Client: An exposed phenylalanine on a helix sits in the middle of this site on a glutathione peroxidase from Pseudomonadota.

The target is: MKRRQFLQTCALGAVSFSLPTWAASCPLLNQTVRTLDDDKEVNLCATYGGQVVLVVNTASYCGFTPQFKGLEKLYADYQSQGFAVLGFPSNDFAQDPKDEKQIKDFCEMTYGVKFPMFAKTRVRKDDADPLFKTLATAAGGDYPSWNFHKYLIGRDGKLFGSYGSTTTPAALQPIIEKALAAHA

My starting nanobody is: QVQLVESGGGLVQAGGSLRLSCAASGRTSNLIPLGWFRQAPGKERESVAAIVVEDDDTHYADSVKGRFTISRDNSKNTVYLQMNSLKPEDTAVYYCAALEERGAGSGSLKLYWGQGTQVTVSS

This is the structural model for those sequences.
């Protein structure tokens, strides 16, 4: 394992960690992905390791849809307890290509999602990008079958659960609390 | 099926005001926002304003903020666009639009259009 680093300095300077005990415990999140807004590379383990993480293949960029609103509420309510929501937009389940530009434009005018969003991602079994292939494999082959499939990863970096599109963000609240209470 | 009917377009002098109306009818239970697009001659259709049906939260394109106000009649699926301080660059066909989420919570989206109403702002 394991890169043992020096003691975490309290401080100072950015988020540099000396993380002696948990830095290598990212069985599912050791993936580098690009951010949506500024196209930067982020290693998810380096950024979110040790947190409870909800990975979601989202619909387009429509922040005012009910599931986006629910995900924002979960993020707001639990982020200070070590919870993150990671959104991965996907076109794999788009249904009306005729108006896609206008739908995107309308949604972006109202878009106010506060949790991290990443570059457009393929999620279906036939051609899933590495993160979703890894998560679905860990979930026993449970690939997204529609928008808003959710993978919950515990503080230990292991899969806590895989939830289909009809499991609302509100229904996840007690499950997230259980994951937050669990030890790494 | 959703049907959208606009009214209130016309000719107005620069600096004037105009109020557009859009009535939505049919199967409206899954509508998320109602709003307005516009298309000037030779230009692409662009979003102007939206109101989220659930909580009346309003949103505007930067080019119209402070001048246009979208509102909804609580007793009807009708939205209004109050357009104040009109400029010649606001000249366009204005389209009512409604965004429906098909399969509640699925994120699958469909956009419905009205026939459009002409707004002409003379200098």
């Amino acid at each position: 394992m394991k890169r043992r680093q020096f003691l975490q300095t309290c401080a100072l300077g950015a988020v540099s960690f000396s993380l002696p005990t948990w830095a290598a415990s990212c069985p599912l999140l050791n993936q580098t992905v690009r951010t949506l807004d500024d196209d930067k590379e982020v290693n998810l383990c380096a950024t979110y390791g040790g947190q409870v993480v909800l990975v979601v293949n989202t619909a387009s960029y429509c922040g005012f849809t009910p599931q986006f609103k629910g995900l924002e509420k979960l993020y707001a309510d639990y982020q200070s307890q070590g919870f993150a929501v990671l959104g991965f937009p996907s076109n794999d389940f788009a249904q009306d290509p005729k108006d896609e530009k206008q739908i995107k434009d309308f949604c972006e005018m109202t878009y106010g999602v506060k949790f991290p969003m990443f570059a457009k991602t393929r999620v279906r079994k036939d051609d899933a990008d590495p993160l979703f292939k890894t998560l679905a494999t860990a979930a026993g082959g449970d690939y997204p079958s529609w928008n808003f499939h959710k993978y919950l990863i515990g503080r230990d970096g292991k899969l806590f659960g895989s939830y289909g599109s009809t499991t609302t963000p509100a229904a996840l609240q007690p499950i997230i609390e259980k994951a937050l209470a669990a030890h790494a | 099926q959703v049907q959208l009917v606009e009214s209130g377009g016309g000719l107005v002098q620069a600096g004037g005001s105009l109020r557009l109306s859009c009535a939505a009818s049919g199967r409206t239970s899954n509508l998320i926002p109602l709003g307005w697009f516009r298309q000037a001659p030779g230009k692409e259709r662009e979003s102007v304003a939206a109101i989220v049906v659930e909580d009346d939260d309003t949103h505007y394109a930067d080019s119209v903020k402070g001048r246009f106000t979208i509102s909804r009649d609580n007793s009807k699926n009708t939205v209004y666009l109050q357009m104040n301080s009109l400029k010649p660059e606001d000249t366009a066909v204005y389209y009512c639009a409604a965004l429906e989420e098909r399969g509640a919570g699925s994120g699958s989206l469909k956009l419905y259009w009205g026939q459009g109403t002409q707004v002409t702002v003379s200098s």

How do they meet?

Consultant: Every structure and outcome here is a computed prediction, with nothing measured. Numbering runs sequentially along each chain, without an antibody scheme. Your phenylalanine is target Phe106, which forms a hydrophobic patch with Phe64 and Ile103. The binder covers it with residues including Pro33, Phe37, Ala50, Leu99 and Leu111. Its CDR3 loop also reaches target Trp146, while its acidic side chains pair with target Lys69 and Lys101.

Client: What does the first round, S108G in CDR3, do?

Consultant: Predicted affinity falls. Binder Ser108 rests against target Trp146, whereas glycine only grazes that ring and Gln95. The hydrogen bond from binder Ser106 to target Asn147 also goes, as does a salt bridge to target Lys69. Removing the side chain probably costs both packing and loop stability.

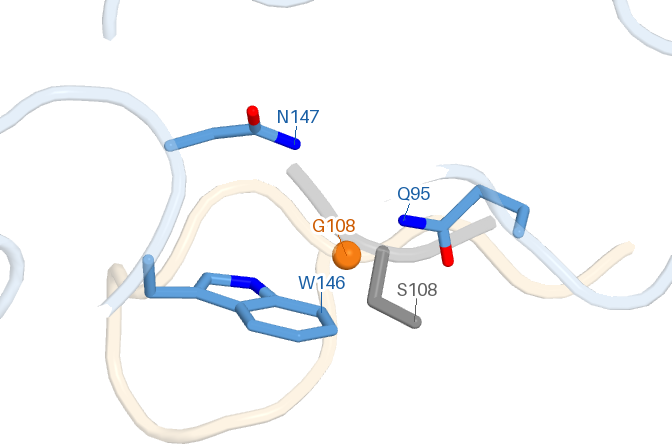
S108G beside target Gln95, Trp146 and Asn147, with the old side chain gray, the new residue orange and the target blue. Each close-up shows one of several predicted models, with close polar atoms joined by dashes; the text follows the consensus of the predictions, so the two can differ.

Client: What about L34P, A50V, S106V and G107E, spread over all three CDRs?

Consultant: Predicted affinity falls sharply, and no reliable binding pose emerges. Binder Ala50 originally meets target Phe106, and binder Ser106 makes backbone hydrogen bonds to target Trp146 and Asn147. With no new contacts to compare, I cannot single out a mutation.

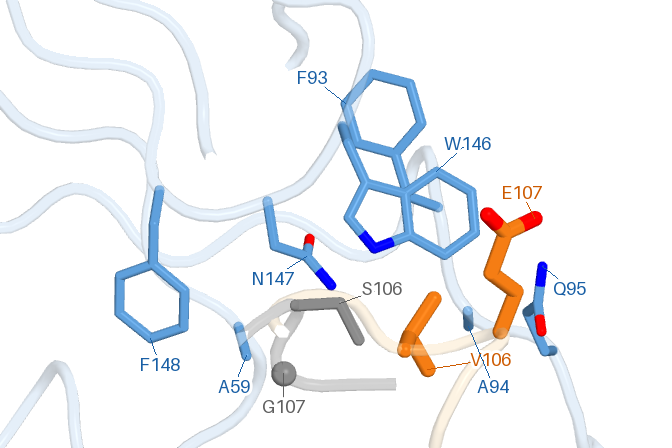
G107E and S106V laid onto the earlier pose, near target Trp146, Asn147 and Phe148.

Client: And A50S in CDR2, with A97S, G107L and L111W in CDR3?

Consultant: Again there is a large fall in predicted affinity, and the binder's placement becomes uncertain. Its Leu111 normally fits among target Asp99, Gln102, Ile103 and Phe106. Tryptophan might crowd that space, though any of the four mutations could contribute.

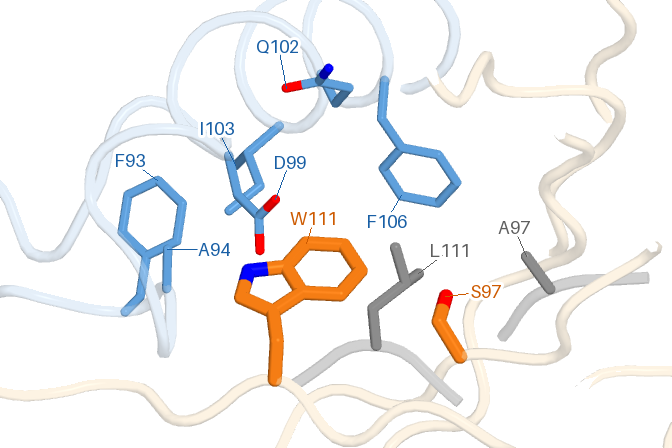
L111W and A97S with target Asp99, Gln102, Ile103 and Phe106.

Client: How does S108I in CDR3 fare?

Consultant: Predicted affinity rises, and this becomes the working design. Isoleucine keeps serine's contact with target Trp146 and adds Gln95, although some contacts elsewhere drop away. Taken with the glycine result, this suggests that a larger hydrophobic side chain suits the surface beside the indole ring.

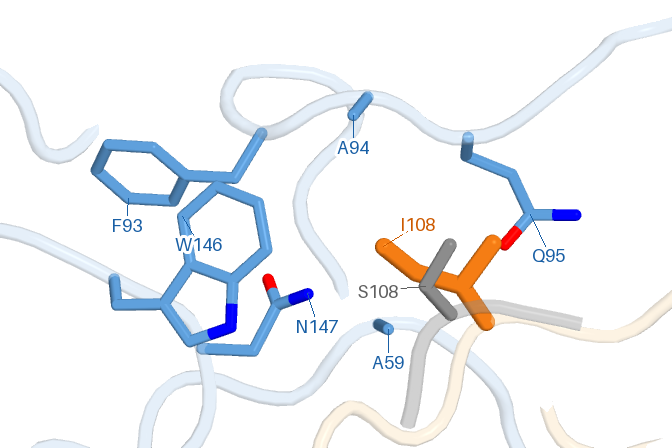
S108I with target Gln95, Trp146 and Asn147.

Client: On that working design, what comes of L34H in CDR1?

Consultant: Predicted affinity holds about steady, so Leu34 stays. Leucine and histidine both merely brush target Phe106, which may be why the change in polarity matters little.

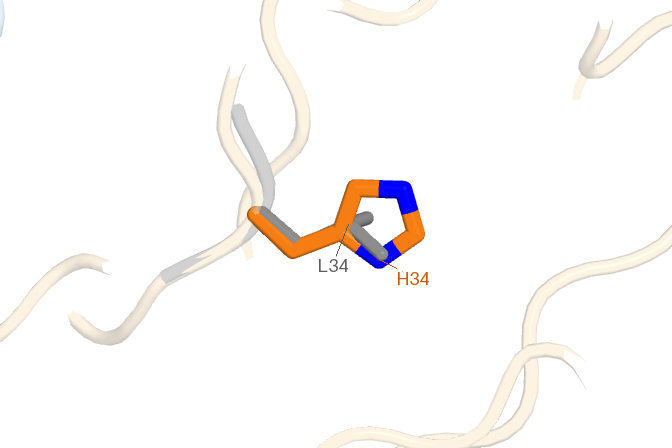
L34H, with no target residue close enough to be drawn.

Client: What happens with H59S in CDR2?

Consultant: There is little change in predicted affinity, and His59 is retained. Histidine lies against target Met109, Thr110 and Tyr111 and hydrogen bonds to the Thr110 backbone. Serine covers less, but touches Met109 and bonds to its backbone instead. One polar contact seems to stand in for the other.

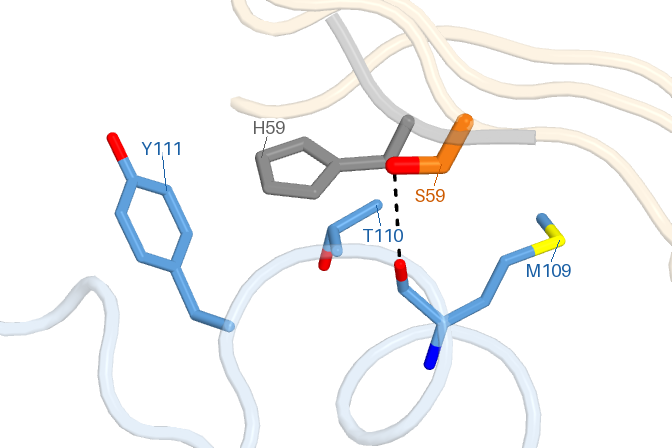
H59S with target Met109, Thr110 and Tyr111.

Client: And A97R, at the base of CDR3?

Consultant: Predicted affinity falls steeply. Binder Ala97 has no consistent target contact, yet arginine leaves the complex without a dependable pose. Lost alanine contacts cannot explain that. Perhaps a long, charged side chain disturbs the packing that supports the loop.

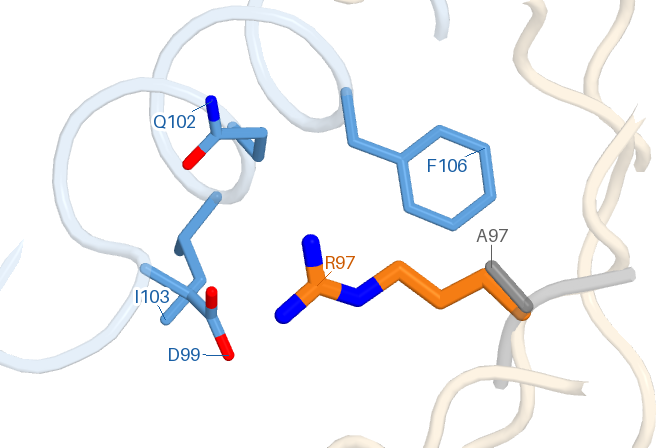
A97R laid onto the earlier pose, near target Asp99, Gln102, Ile103 and Phe106.

Client: What if D55W in CDR2 joins L99Y, G105L and I108S in CDR3?

Consultant: The combination brings a large fall in predicted affinity, with no trustworthy pose. It undoes the isoleucine beside target Trp146 and puts a bulky tyrosine where binder Leu99 meets target Phe64, Ile103 and Phe106. Either could hurt, but this round isolates neither.

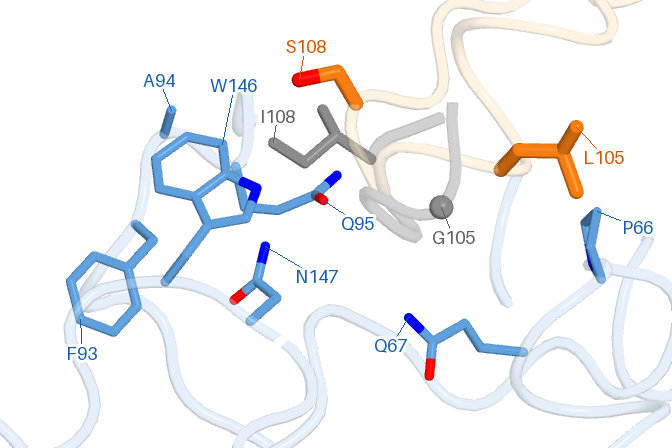
I108S and G105L laid onto the earlier pose, near target Gln67, Gln95 and Trp146.

Client: Where does P33A in CDR1 lead?

Consultant: To a rise in predicted affinity, so the working design now carries P33A and S108I. Like proline, alanine touches target Phe64 and Phe106. Binder Ala50 and Val52 now also meet that Phe64, and binder Ile32 reaches target Thr65, though a salt bridge and a hydrogen bond are lost. The smaller, less constrained residue may let its neighbours settle around the aromatic patch.

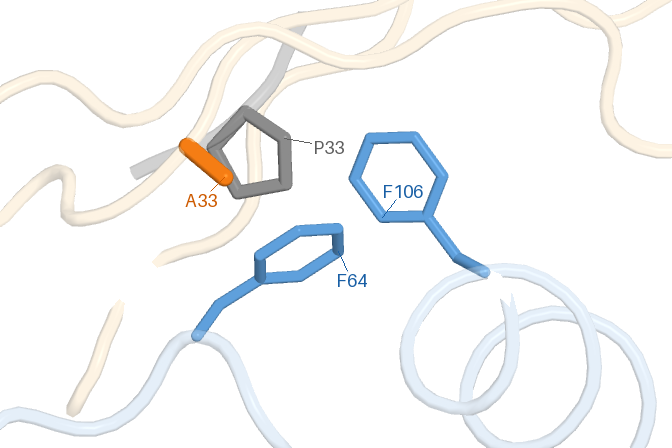
P33A with target Phe64 and Phe106.

Client: How about I32F, E54V, L99I and S106T, across the three CDRs?

Consultant: Predicted affinity falls a long way. Binder Leu99 spans target Phe64, Ile103 and Phe106, but isoleucine keeps only Phe106. Binder Ala33 and Ala50 also lose target Phe64. The new Phe32 adds target Pro66, and the new Thr106 still makes backbone hydrogen bonds. Thinner central packing is a plausible cause, although the mutations are not separated.

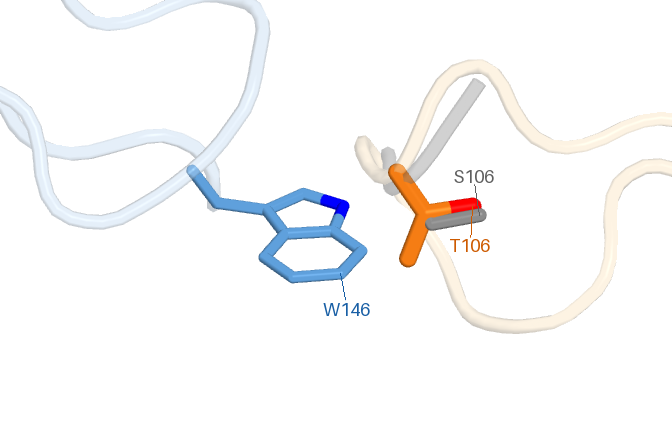
S106T with target Trp146.

Client: What does A50Y in CDR2 do alone?

Consultant: It makes predicted affinity fall. Tyrosine touches target Phe64 and Phe106 just as alanine does, but binder Ser47 loses target Phe106, and binder His59 loses target Phe64 and Met109. The ring appears to displace its neighbours without finding new partners.

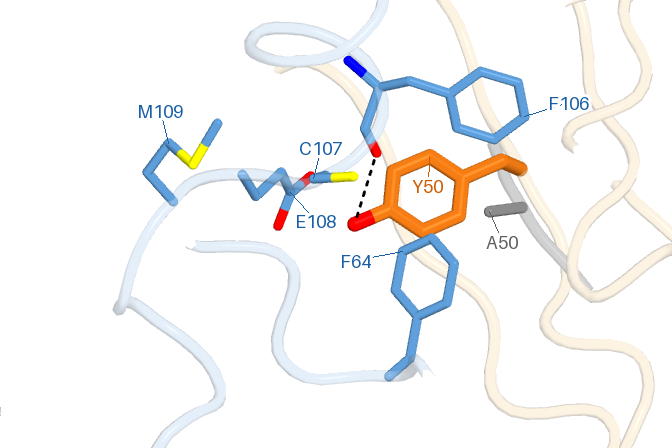
A50Y with target Phe64, Phe106 and Met109.

Client: And G105A in CDR3?

Consultant: Predicted affinity is essentially unchanged, and the binder keeps Gly105. Glycine's backbone hydrogen bond to target Gln67 gives way to alanine packing against target Gln67 and Ser165, apparently an even trade.

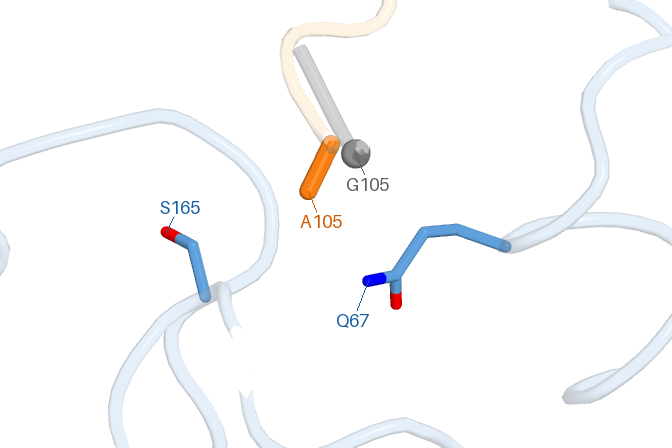
G105A with target Gln67 and Ser165.

Client: What follows from L111N, late in CDR3?

Consultant: A sharp fall in predicted affinity. Asparagine still touches target Gln102, Ile103 and Phe106, but loses Asp99, and the salt bridge from binder Glu44 to target Lys101 disappears. The likely trouble is chemical: an amide gives up water to lie against hydrophobic side chains that offer no hydrogen bonds in return.

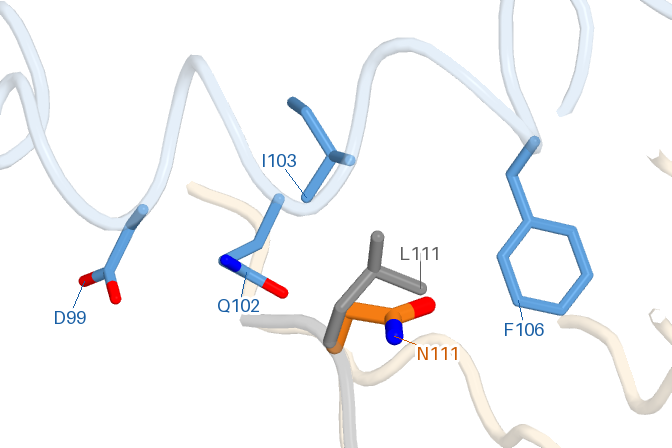
L111N with target Asp99, Gln102, Ile103 and Phe106.

Client: How does the round with G35Y, E54Q, E101N and G107L turn out?

Consultant: Predicted affinity falls heavily, and the pose is unresolved. All four original CDR residues only skim the target, so their contacts explain little. Binder Gly35 lies near target Phe106, and binder Gly107 near target Ala59 and Phe148, where large side chains may not fit.

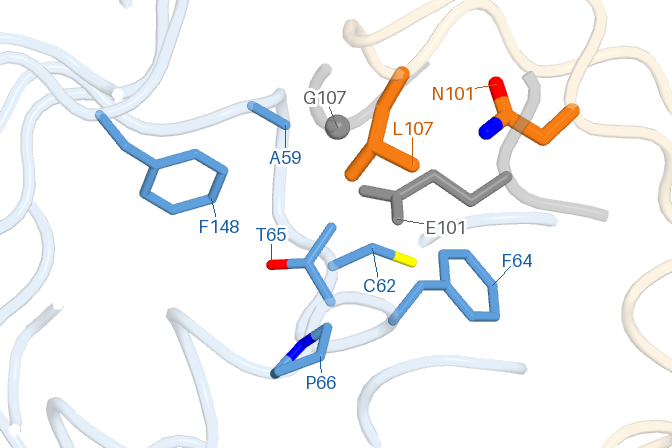
G107L and E101N with target Ala59, Thr65, Pro66 and Phe148.

Client: What about H59R in CDR2?

Consultant: Predicted affinity falls. Arginine keeps histidine's partners, target Phe64, Met109 and Thr110, so the local contacts give no clear reason. Farther off, binder Ser106 loses its packing against target Trp146, and binder Ile108 loses target Gln95. Since serine is tolerated at this position, arginine's length or charge may be shifting the fit.

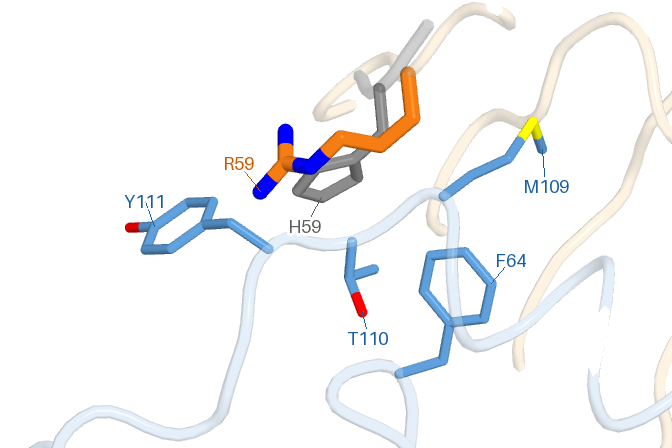
H59R with target Phe64, Met109, Thr110 and Tyr111.

Client: And I32Y, A50V, G107A and L111F together?

Consultant: The fall in predicted affinity is large, and the binder finds no convincing position. Every mutation adds bulk, including at binder Ala50 and Leu111, which both already touch target Phe106. Crowding is a reasonable guess, but I cannot say where.

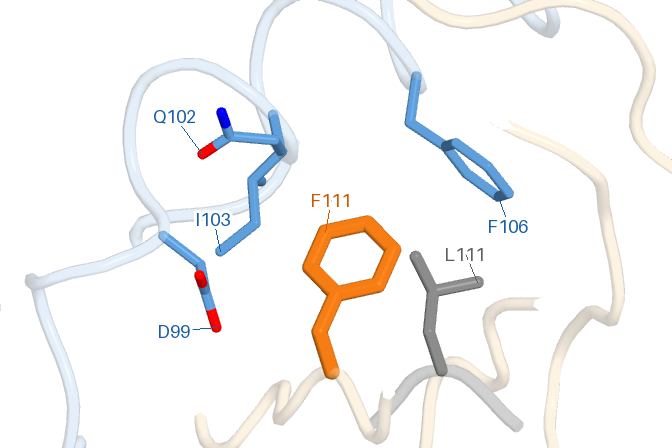
L111F with target Asp99, Gln102, Ile103 and Phe106.

Client: What do I32L in CDR1, V52L in CDR2, and L99M and G103V in CDR3 give?

Consultant: Predicted affinity rises, and all four enter the working design. Binder Leu32 adds target Pro66 to Phe64 and Thr65, while binder Leu52 stays on target Phe64. Binder Met99 preserves leucine's reach across target Phe64, Ile103 and Phe106. Binder Val103, like the glycine before it, makes no lasting contact. Modest reshaping of the aliphatic side chains may improve the fit, even as binder Ala50 and His59 leave target Phe64, but the credit belongs to the set.

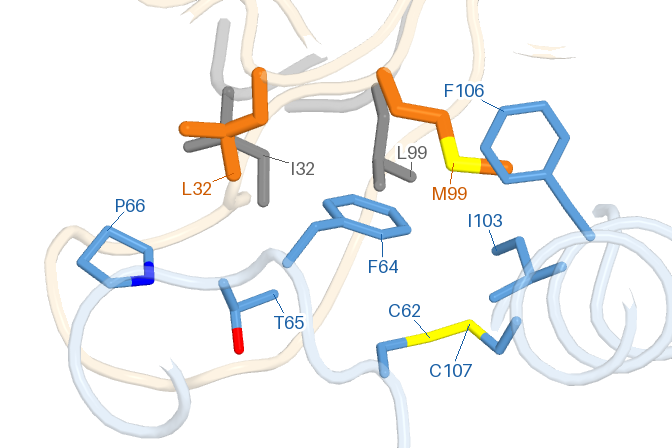
L99M and I32L with target Phe64, Thr65, Pro66, Ile103 and Phe106.

Client: How about A50S in CDR2, with G105L, S106T and L111N in CDR3?

Consultant: Predicted affinity falls sharply, so none is kept. The first three retain their positions' contacts, but binder Asn111 hardly reaches target Asp99, Gln102 and Ile103, where leucine sits snugly. Binder Ser47 also loses its hydrogen bonds to target Asp105. L111N is the leading suspect, given its earlier effect alone.

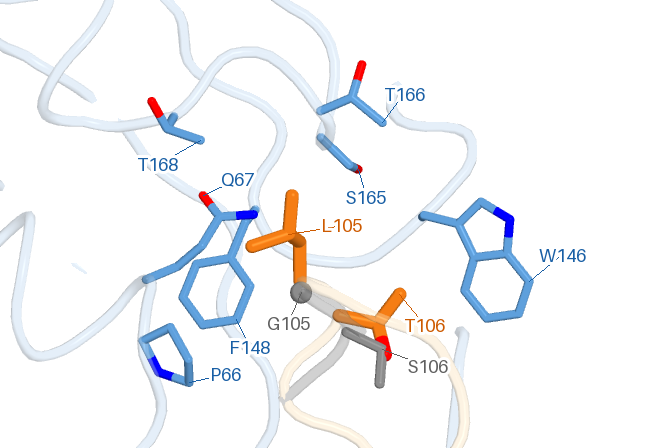
S106T and G105L with target Gln67, Trp146 and Ser165.

Client: Which design comes out best overall?

Consultant: The one carrying I32L, P33A, V52L, L99M, G103V and S108I. Its predicted affinity is far above the start's, and its interface is modelled with confidence.

Its sequence is: QVQLVESGGGLVQAGGSLRLSCAASGRTSNLLALGWFRQAPGKERESVAAILVEDDDTHYADSVKGRFTISRDNSKNTVYLQMNSLKPEDTAVYYCAAMEERVAGSGILKLYWGQGTQVTVSS

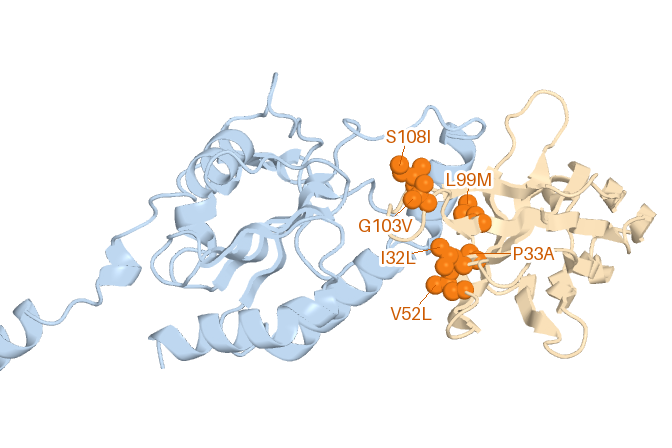
The whole final complex, with the target pale blue, the binder pale orange and the side chains that differ from the start as orange spheres.

Client: So what does this target want from a binder?

Consultant: The predictions favor closely fitted hydrophobic cover over target Phe64, Ile103 and Phe106. On the binder, that means small alanines at 33 and 50, aliphatic side chains at 32 and 52, methionine or leucine at 99, and leucine at 111. Binder position 108 does best with isoleucine against target Trp146.

Around that core, the best model has binder Glu44 and Asp55 pairing with target Lys101 and Lys69, and binder Ser47 and Trp113 hydrogen bonding to target Asp105 and Asp99. The CDR3 backbone bonds to target Gln67 and Asn147. The individual worth of these polar contacts is less certain.

The predictions argue against asparagine at binder position 111, tyrosine at 50 and arginine at 59 or 97. They also lean toward keeping binder Gly107, although its replacements appear only alongside other mutations.